The site on this Saccharopolyspora DUF600 family protein posed a problem of mixed chemistry. Its largely helical surface carried many acidic side chains interspersed with arginines and leucines, so an antibody Fv had to accommodate charges of both signs beside nonpolar patches. All structures were computed rather than measured, and every effect on binding should be read as a prediction.

Target: MTAPLQLSPEQQNELLSDLTLRLVEALPEQGWTKLVLEYRHVGKHIQTSVGLITENNEIQHWDPPAYIWRYFQTLRHGMYTEGQGTWFSIQFTVDQPDTYRVQYNYEVEPKWGTPSAEEFQVDLERYPRTDEHMPAWFREKIS

Starting Fv: VH: EVQLVESGGGLVKPGGSLKLSCAASGFTFSAYTMSWVRQSPEKRLEWVATIHSLFGDTYYPDSVKGRFTISRDNAKNTLYLQMSSLRSDDTAIYYCTRREGSLRALAYWGQGTILTVSS VL: DIVVTQSPKFMSTSAGDRVSITCKARQDRRAYRNWYQQKPGQSPKLLIYRTSNRFTGVPDRFTGSGSGTDFTLTISSVQSEDVADYFCQQFSADSMTFGAGTKLELK

Predicted structure:
Amino acid sequence: MTAPLQLSPEQQNELLSDLTLRLVEALPEQGWTKLVLEYRHVGKHIQTSVGLITENNEIQHWDPPAYIWRYFQTLRHGMYTEGQGTWFSIQFTVDQPDTYRVQYNYEVEPKWGTPSAEEFQVDLERYPRTDEHMPAWFREKIS
Amino acid sequence: EVQLVESGGGLVKPGGSLKLSCAASGFTFSAYTMSWVRQSPEKRLEWVATIHSLFGDTYYPDSVKGRFTISRDNAKNTLYLQMSSLRSDDTAIYYCTRREGSLRALAYWGQGTILTVSS
Amino acid sequence: DIVVTQSPKFMSTSAGDRVSITCKARQDRRAYRNWYQQKPGQSPKLLIYRTSNRFTGVPDRFTGSGSGTDFTLTISSVQSEDVADYFCQQFSADSMTFGAGTKLELK
Repeated sequence: MTAPLQLSPEQQNELLSDLTLRLVEALPEQGWTKLVLEYRHVGKHIQTSVGLITENNEIQHWDPPAYIWRYFQTLRHGMYTEGQGTWFSIQFTVDQPDTYRVQYNYEVEPKWGTPSAEEFQVDLERYPRTDEHMPAWFREKIS
Repeated sequence: EVQLVESGGGLVKPGGSLKLSCAASGFTFSAYTMSWVRQSPEKRLEWVATIHSLFGDTYYPDSVKGRFTISRDNAKNTLYLQMSSLRSDDTAIYYCTRREGSLRALAYWGQGTILTVSS
Repeated sequence: DIVVTQSPKFMSTSAGDRVSITCKARQDRRAYRNWYQQKPGQSPKLLIYRTSNRFTGVPDRFTGSGSGTDFTLTISSVQSEDVADYFCQQFSADSMTFGAGTKLELK
């Protein structure tokens, strides 16, 4: 079994800074105050949500360039810590004009259409967890 | 200390080829998007290539697209520029640069290596 | 490619004077605007990034500003060590362009 490539904090920061640059370039110049991306991942199951908050405080549909999702796949893989797994979801927020915030979820079941038990088994094989780092809800999915 | 050291410059005839190298040290090379920027004898600066840190995507201006290839070897901490079909107006000092993601700018430049294309 | 027009091309001034160098982007795009200083025999050095932020070690007499597609480098009191070429840059994710440069000299 080959250990996953672990990204240093420096690599994580550079990746997120680059992601922000590309998102801001793709966004309209004005008319929005906040972009919220949600990326949920376990095994081979990936689910995304995008909300663009307008100046009128309404949520508008917006499609980011498809290539930006690989940033989250790379980040998730690179944030695996031996015996601790990796995060299940990330909320990535860009505030006008170009400030980002990130929130990782290592502990709570994401709001998704429930993935199959096989997806959780695959994820555990790729990113092993000790009992201390296995959430109860995750354990229920593989039993 | 961040260090970028270019090498491989020299005298080449029109139509020739040359490969430049940039040895990087003092930082995690694989974390950074890297670029080549050249400076003509008239001192004009021109970006000529960029390679993404982890994904390996490459970007070029029209002036060199199809003739220049940027590449990197993260295991050797080395950036490369393969140049072919060289012209006299490719004569320049070639700088290796590191992109600073948070600054949206090029904060670190090497000393440059000189390419002269002349018959 | 994005074209950036820089002026003036040449500037001769006295120590202590206030000078300004202006760049104009031809397209009103979301891009970052930077300034570089190059002293004789040296590589370019970053002065100003993201329009108005001074890079580490840059004296406070250097200020950057911008409005719309125009951006300006101002030196509030020129010193002898400020004799250099100055270049503006428009920076984006996939490309970058530099102004033609301004040569600053003292009388």

Residues are numbered sequentially along each chain, not by an antibody scheme. Binder residues are marked VH or VL, and unmarked residues belong to the target. Each trial modified the baseline, meaning the best design up to that point.

## Trial 1: VH Ser30

VH p.Ser30Arg replaced a CDR-H1 serine that hydrogen-bonded to Gln11. Its predicted effect on binding was detrimental, and it was dropped. The arginine kept that bond and reached Pro4, while VL Asp94 came close to the like-charged Glu25. That repulsion, or the cost of ordering a long side chain, may have outweighed the added contact.

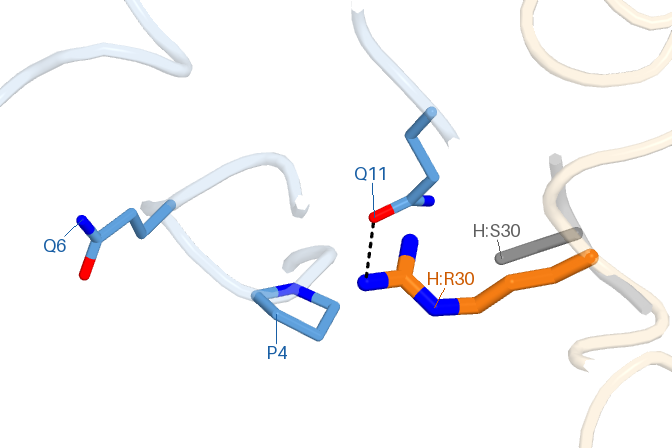
VH p.Ser30Arg is shown with Pro4, Gln6 and Gln11, with the old side chain gray, the new one orange and target residues blue. Each close-up shows one of several predicted models, with close polar atoms joined by dashes; the discussion ignores those that don't recur across predictions.

## Trial 2: VL Arg30

VL p.Arg30Lys changed a CDR-L1 arginine that lay against Glu29. Predicted binding stayed put, as did the baseline. The lysine only grazed Val24, Glu25, Pro28 and Glu29, but keeping a positive charge near this acidic stretch may have been sufficient.

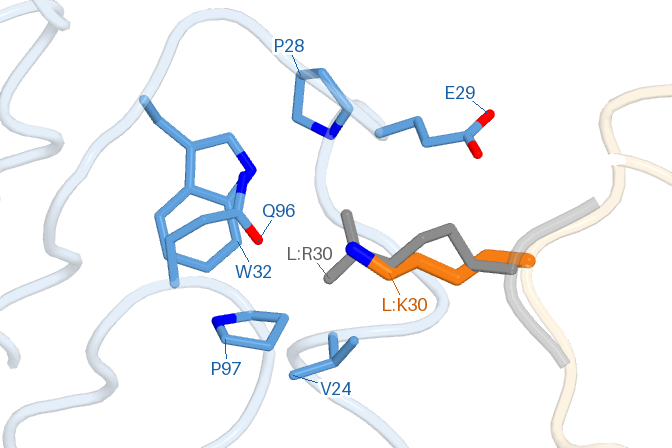
VL p.Arg30Lys is shown among Val24, Pro28, Glu29, Trp32, Gln96 and Pro97.

## Trial 3: VH Thr28 and VH Asp57

VH p.Thr28Arg and VH p.Asp57Asn replaced, respectively, a hydrogen-bond partner of Glu10 and a CDR-H2 salt-bridge partner of Arg70. In modelled binding, the pair was inferior to the baseline and was discarded. The new arginine rested on Ser8 and Gln11, while the neutral asparagine made no lasting contact. Loss of the salt bridge was a plausible cause, although neither replacement was tested alone.

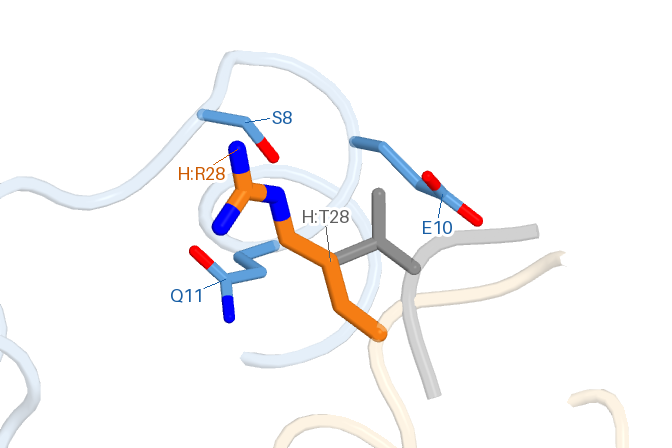
VH p.Thr28Arg is shown with Ser8, Glu10 and Gln11.

## Trial 4: VH Arg104

VH p.Arg104Tyr altered a CDR-H3 residue that hydrogen-bonded to the Ser17 backbone and contacted Leu21. The computed result was a probable improvement, and this design became the baseline. Tyrosine preserved both interactions and also packed against Ser17. A rigid aromatic ring probably covered this partly nonpolar patch better than a flexible, charged chain.

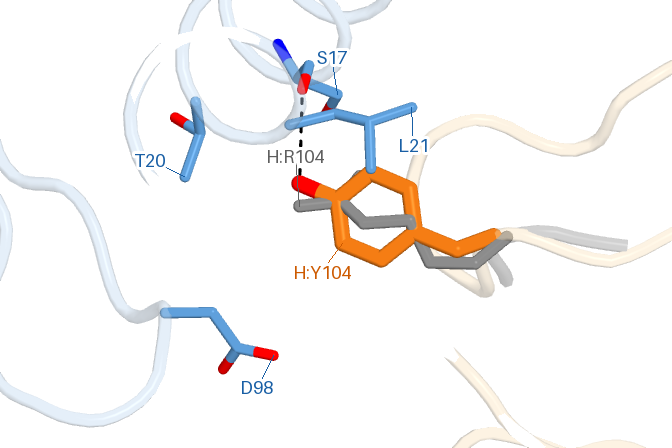
VH p.Arg104Tyr is shown with Ser17, Thr20, Leu21 and Asp98.

## Trial 5: VL Arg29

VL p.Arg29Lys exchanged a CDR-L1 arginine that only brushed Glu25 and Ala26. The modelled complex was likely no different in strength, so the baseline stood. The lysine had no persistent contact, and VL Arg30 lost a hydrogen bond to the Glu29 backbone. These peripheral interactions appeared to contribute little.

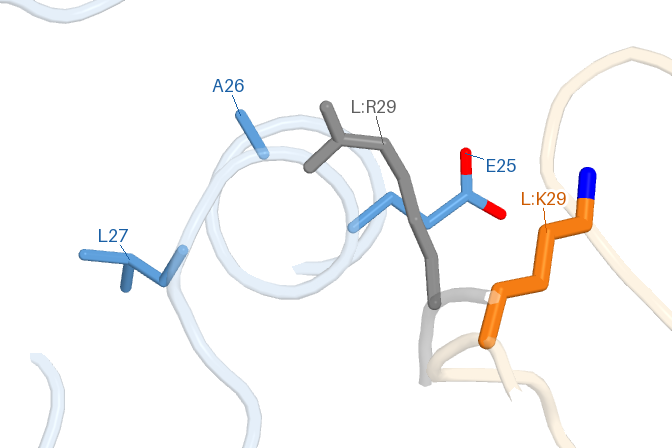
VL p.Arg29Lys is shown beside Glu25, Ala26 and Leu27.

## Trial 6: VL Gln27 and VL Tyr32

VL p.Gln27Tyr was combined with VL p.Tyr32Asn in CDR-L1. The glutamine had hydrogen-bonded to Glu29, and the original tyrosine had covered Leu21 and Asp98, hydrogen-bonding to the latter. This form was predicted to grip the target less tightly and was not kept.

VL Tyr27 lay against Glu29, but VL Asn32 scarcely reached Glu25. Other residues gained packing on Leu21 and Asp98, while hydrogen bonds from VH to Gln11 and Ser17 disappeared. Removing the ring at VL position 32 was a likely cause, though the pairing left this unresolved.

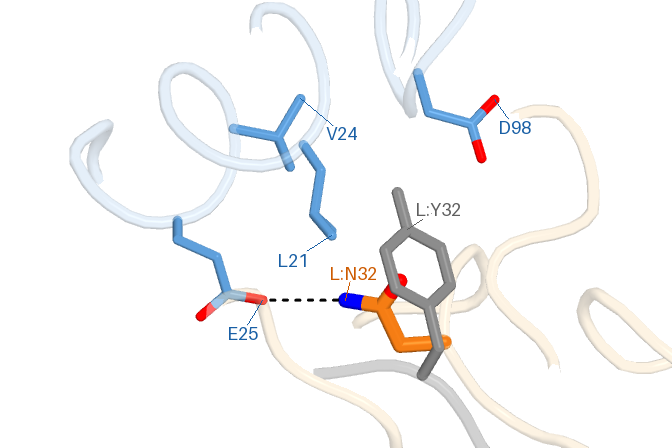
VL p.Tyr32Asn is shown with Leu21, Val24, Glu25 and Asp98.

## Trial 7: VH Thr33

VH p.Thr33Leu replaced a CDR-H1 threonine that had no stable contact with the target. The effect on predicted binding was favorable, and the leucine was carried forward. It touched Asp18 only lightly, but VH Leu54 gained packing against Leu7, as did VH Phe55 against Thr74. The benefit may therefore have been indirect, through the positioning of CDR-H2.

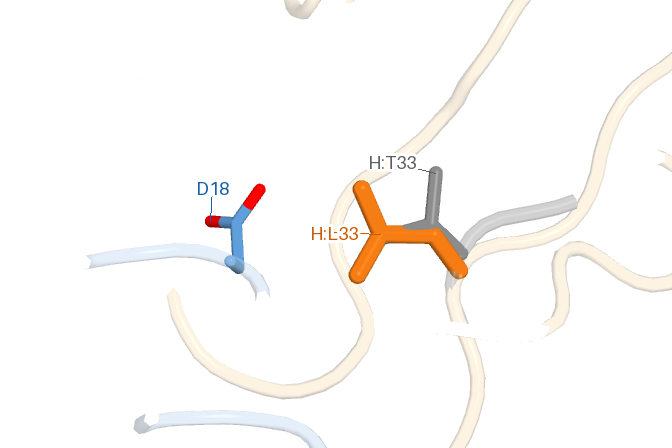
VH p.Thr33Leu is shown near Asp18.

## Trial 8: VH Ser30 and VH Ser102

VH p.Ser30His and VH p.Ser102Gly replaced one serine bonded to Gln11 and another, in CDR-H3, that skimmed Ser17. Computed binding went down, and both serines were retained. Histidine kept the hydrogen bond and packed against Gln11, while glycine still skimmed Ser17, so the contacts did not explain the decline. Added bulk in CDR-H1 or added flexibility in CDR-H3 could have been responsible.

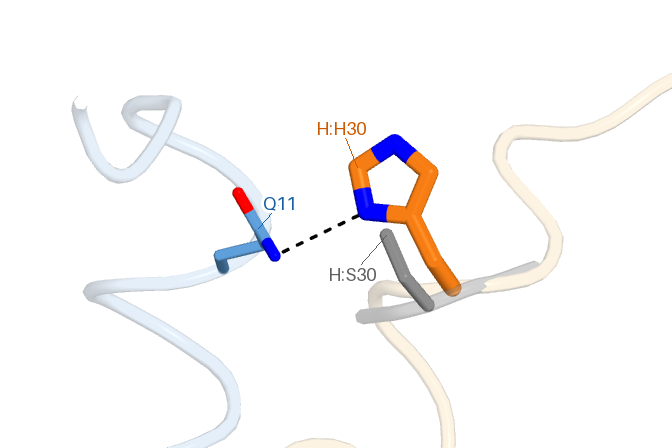
VH p.Ser30His is shown beside Gln11.

## Trial 9: VH Thr28

VH p.Thr28Ser removed a methyl group from the CDR-H1 residue hydrogen-bonded to Glu10. In expected binding, the variant was on par with the baseline, which remained in place. Serine made only glancing contact with Glu10, suggesting that this hydrogen bond was dispensable.

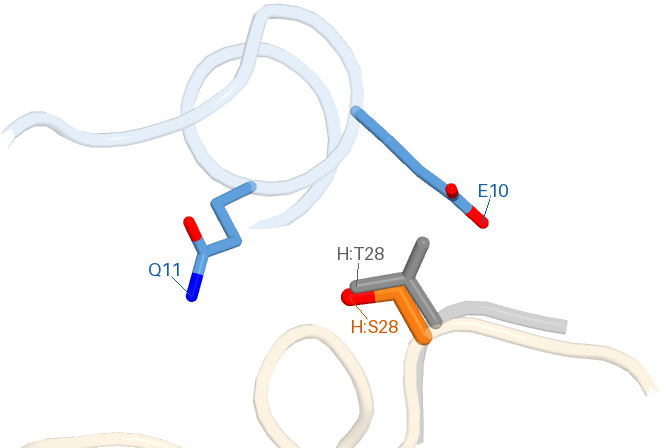
VH p.Thr28Ser is shown with Glu10 and Gln11.

## Trial 10: VL Ala93

VL p.Ala93Arg changed a CDR-L3 alanine that sat against Leu21 and Arg22 and hydrogen-bonded through its backbone to Glu25. The prediction was a large impairment, and the alanine stayed.

Arginine kept the backbone bond but packed against Glu25 instead of Leu21 and Arg22. VH Leu54 lost its contacts with Leu7 and Leu15, and VH Tyr104 lost its bond to Ser17. A long cation probably could not fit beside Arg22 without shifting the wider interface.

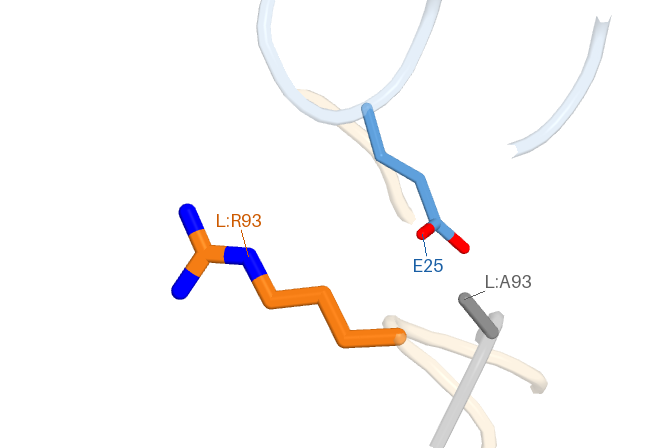
VL p.Ala93Arg is shown near Glu25, with the old binder superimposed on the new pose.

## Trial 11: VH Leu33 and VH Ser102

VH p.Leu33Thr and VH p.Ser102Gly replaced residues in light contact with Asp18 and Ser17, respectively. The modelled complex was likely looser than with the baseline, and neither replacement was adopted. Threonine again lacked a stable contact, while glycine remained at the edge of Ser17. The result was consistent with losing the benefit seen in trial 7, although glycine may also have contributed.

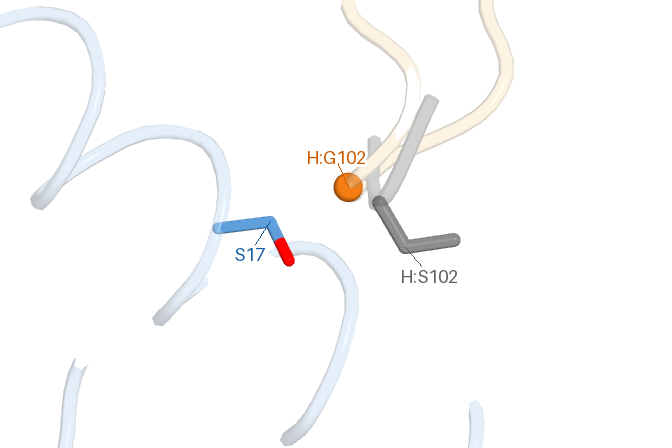
VH p.Ser102Gly is shown near Ser17.

## Trial 12: VH Tyr32

VH p.Tyr32Val replaced a CDR-H1 tyrosine that lay across Glu10 and Glu14 and hydrogen-bonded to Glu10. The valine form was predicted to grip less tightly and was set aside. Valine hardly reached Glu14, and hydrogen bonds from VH Thr28 to Glu10 and from the VH Gly101 backbone to Glu14 were also lost. The tyrosine apparently both engaged the helix and steadied neighboring contacts.

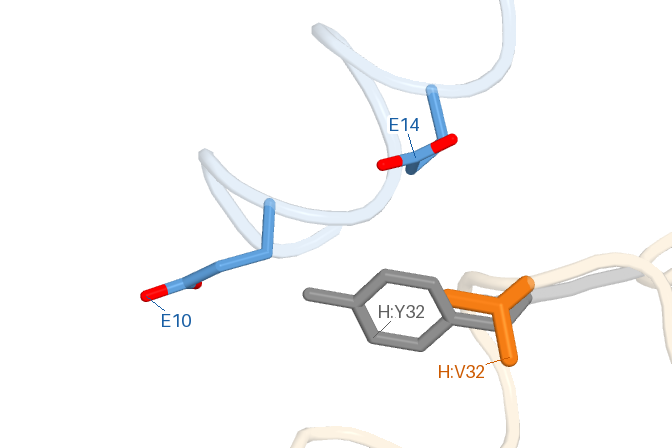
VH p.Tyr32Val is shown with Glu10 and Glu14.

## Trial 13: VH Ser53 and VH Leu54

VH p.Ser53Pro and VH p.Leu54Ile changed adjacent CDR-H2 residues. The serine had made no sustained contact, whereas the leucine had rested on Leu7 and Leu15. Their joint effect on computed binding was favorable, and both entered the baseline.

Proline likewise made no sustained contact, isoleucine packed only against Leu15, and VH Leu33 now packed against Asp18. Proline and a β-branched neighbor may have stiffened the loop in a suitable shape, but their contributions could not be separated.

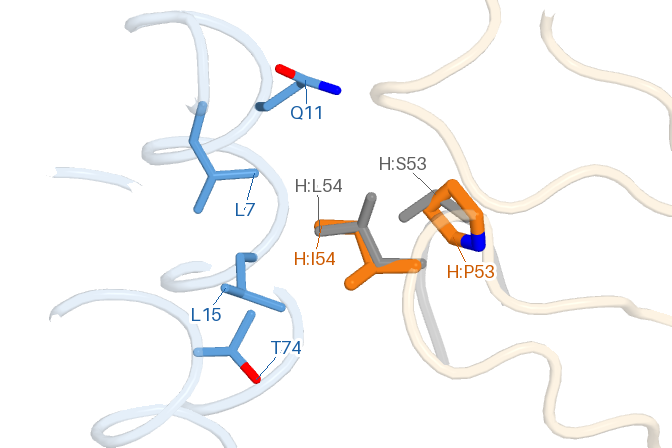
VH p.Ser53Pro and VH p.Leu54Ile are shown with Leu7, Gln11, Leu15 and Thr74.

## Trial 14: VH Ala31

VH p.Ala31Asn replaced a CDR-H1 alanine seated against Glu10 and Gln11. Predicted binding went down sharply, and the baseline was unchanged. Asparagine kept that packing and added a hydrogen bond to Ser8, but VH Thr28 and VH Tyr32 lost their bonds to Glu10, and VH Ser30 lost its bond to Gln11. The larger side chain probably displaced the loop from its polar partners.

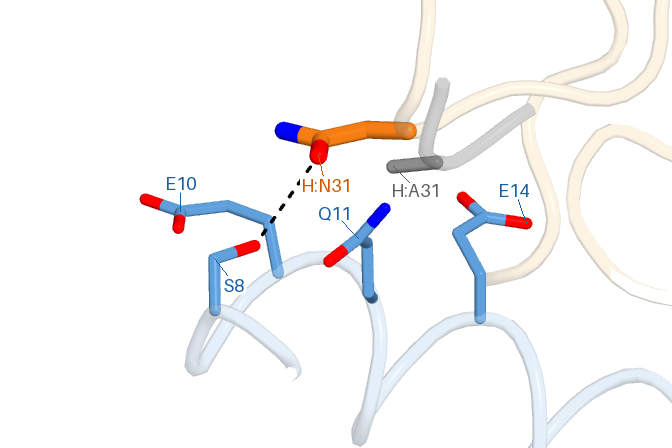
VH p.Ala31Asn is shown among Ser8, Glu10, Gln11 and Glu14.

## Trial 15: VL Asp28

VL p.Asp28Asn neutralized a CDR-L1 aspartate that had no consistent target contact. Its modelled binding was comparable to that of the baseline, and it was not retained. Asparagine merely brushed Glu29, suggesting that charge at this position mattered little.

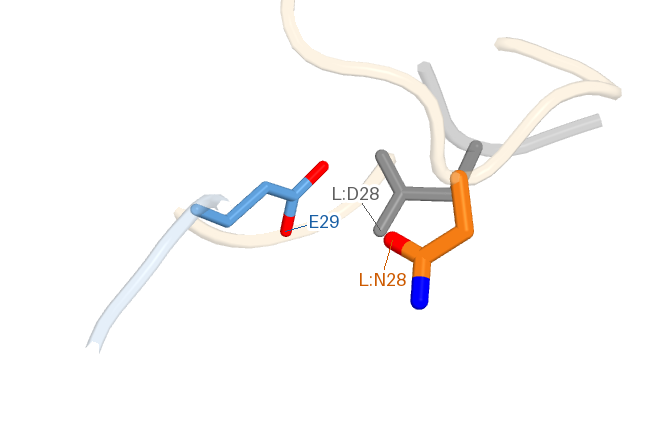
VL p.Asp28Asn is shown near Glu29.

## The best design and the target's preferences

The best design came from trial 13 and carried VH p.Thr33Leu, VH p.Ser53Pro, VH p.Leu54Ile and VH p.Arg104Tyr. It was predicted to bind far better than the starting Fv, and its interface was modelled with confidence.

Final Fv: VH: EVQLVESGGGLVKPGGSLKLSCAASGFTFSAYLMSWVRQSPEKRLEWVATIHPIFGDTYYPDSVKGRFTISRDNAKNTLYLQMSSLRSDDTAIYYCTRREGSLYALAYWGQGTILTVSS VL: DIVVTQSPKFMSTSAGDRVSITCKARQDRRAYRNWYQQKPGQSPKLLIYRTSNRFTGVPDRFTGSGSGTDFTLTISSVQSEDVADYFCQQFSADSMTFGAGTKLELK

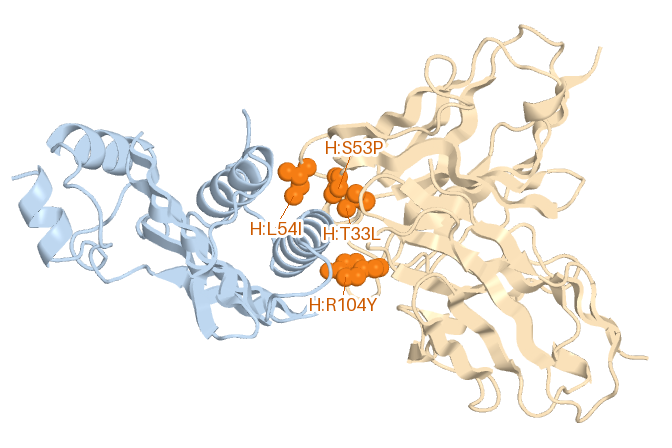
The final complex is shown with the target pale blue, the binder pale orange and side chains that differ from the start as orange spheres.

The predictions favored aromatic and aliphatic coverage of the helical surface. VH Tyr104 and VL Tyr32 both covered Leu21 while hydrogen-bonding to the Ser17 backbone and Asp98, respectively. VH Leu33 lay against Asp18, and VH Ile54 and VH Phe55, preceded by VH Pro53, covered Leu15. VH Tyr32 supplied a ring and a hydrogen bond at Glu10. Salt bridges from VH Asp57 to Arg70 and from VL Arg50 to Asp98 persisted, although neither was tested in isolation.

The predictions also favored small residues where the binder sat close to the target: alanine at VH position 31 and VL position 93, and serine at VH position 30. Conservative replacements at VH position 28 and VL positions 28 to 30 made little difference. The changes to avoid were shrinking the interface tyrosines and, above all, replacing either alanine with a larger polar or charged residue, even one that offered a new contact.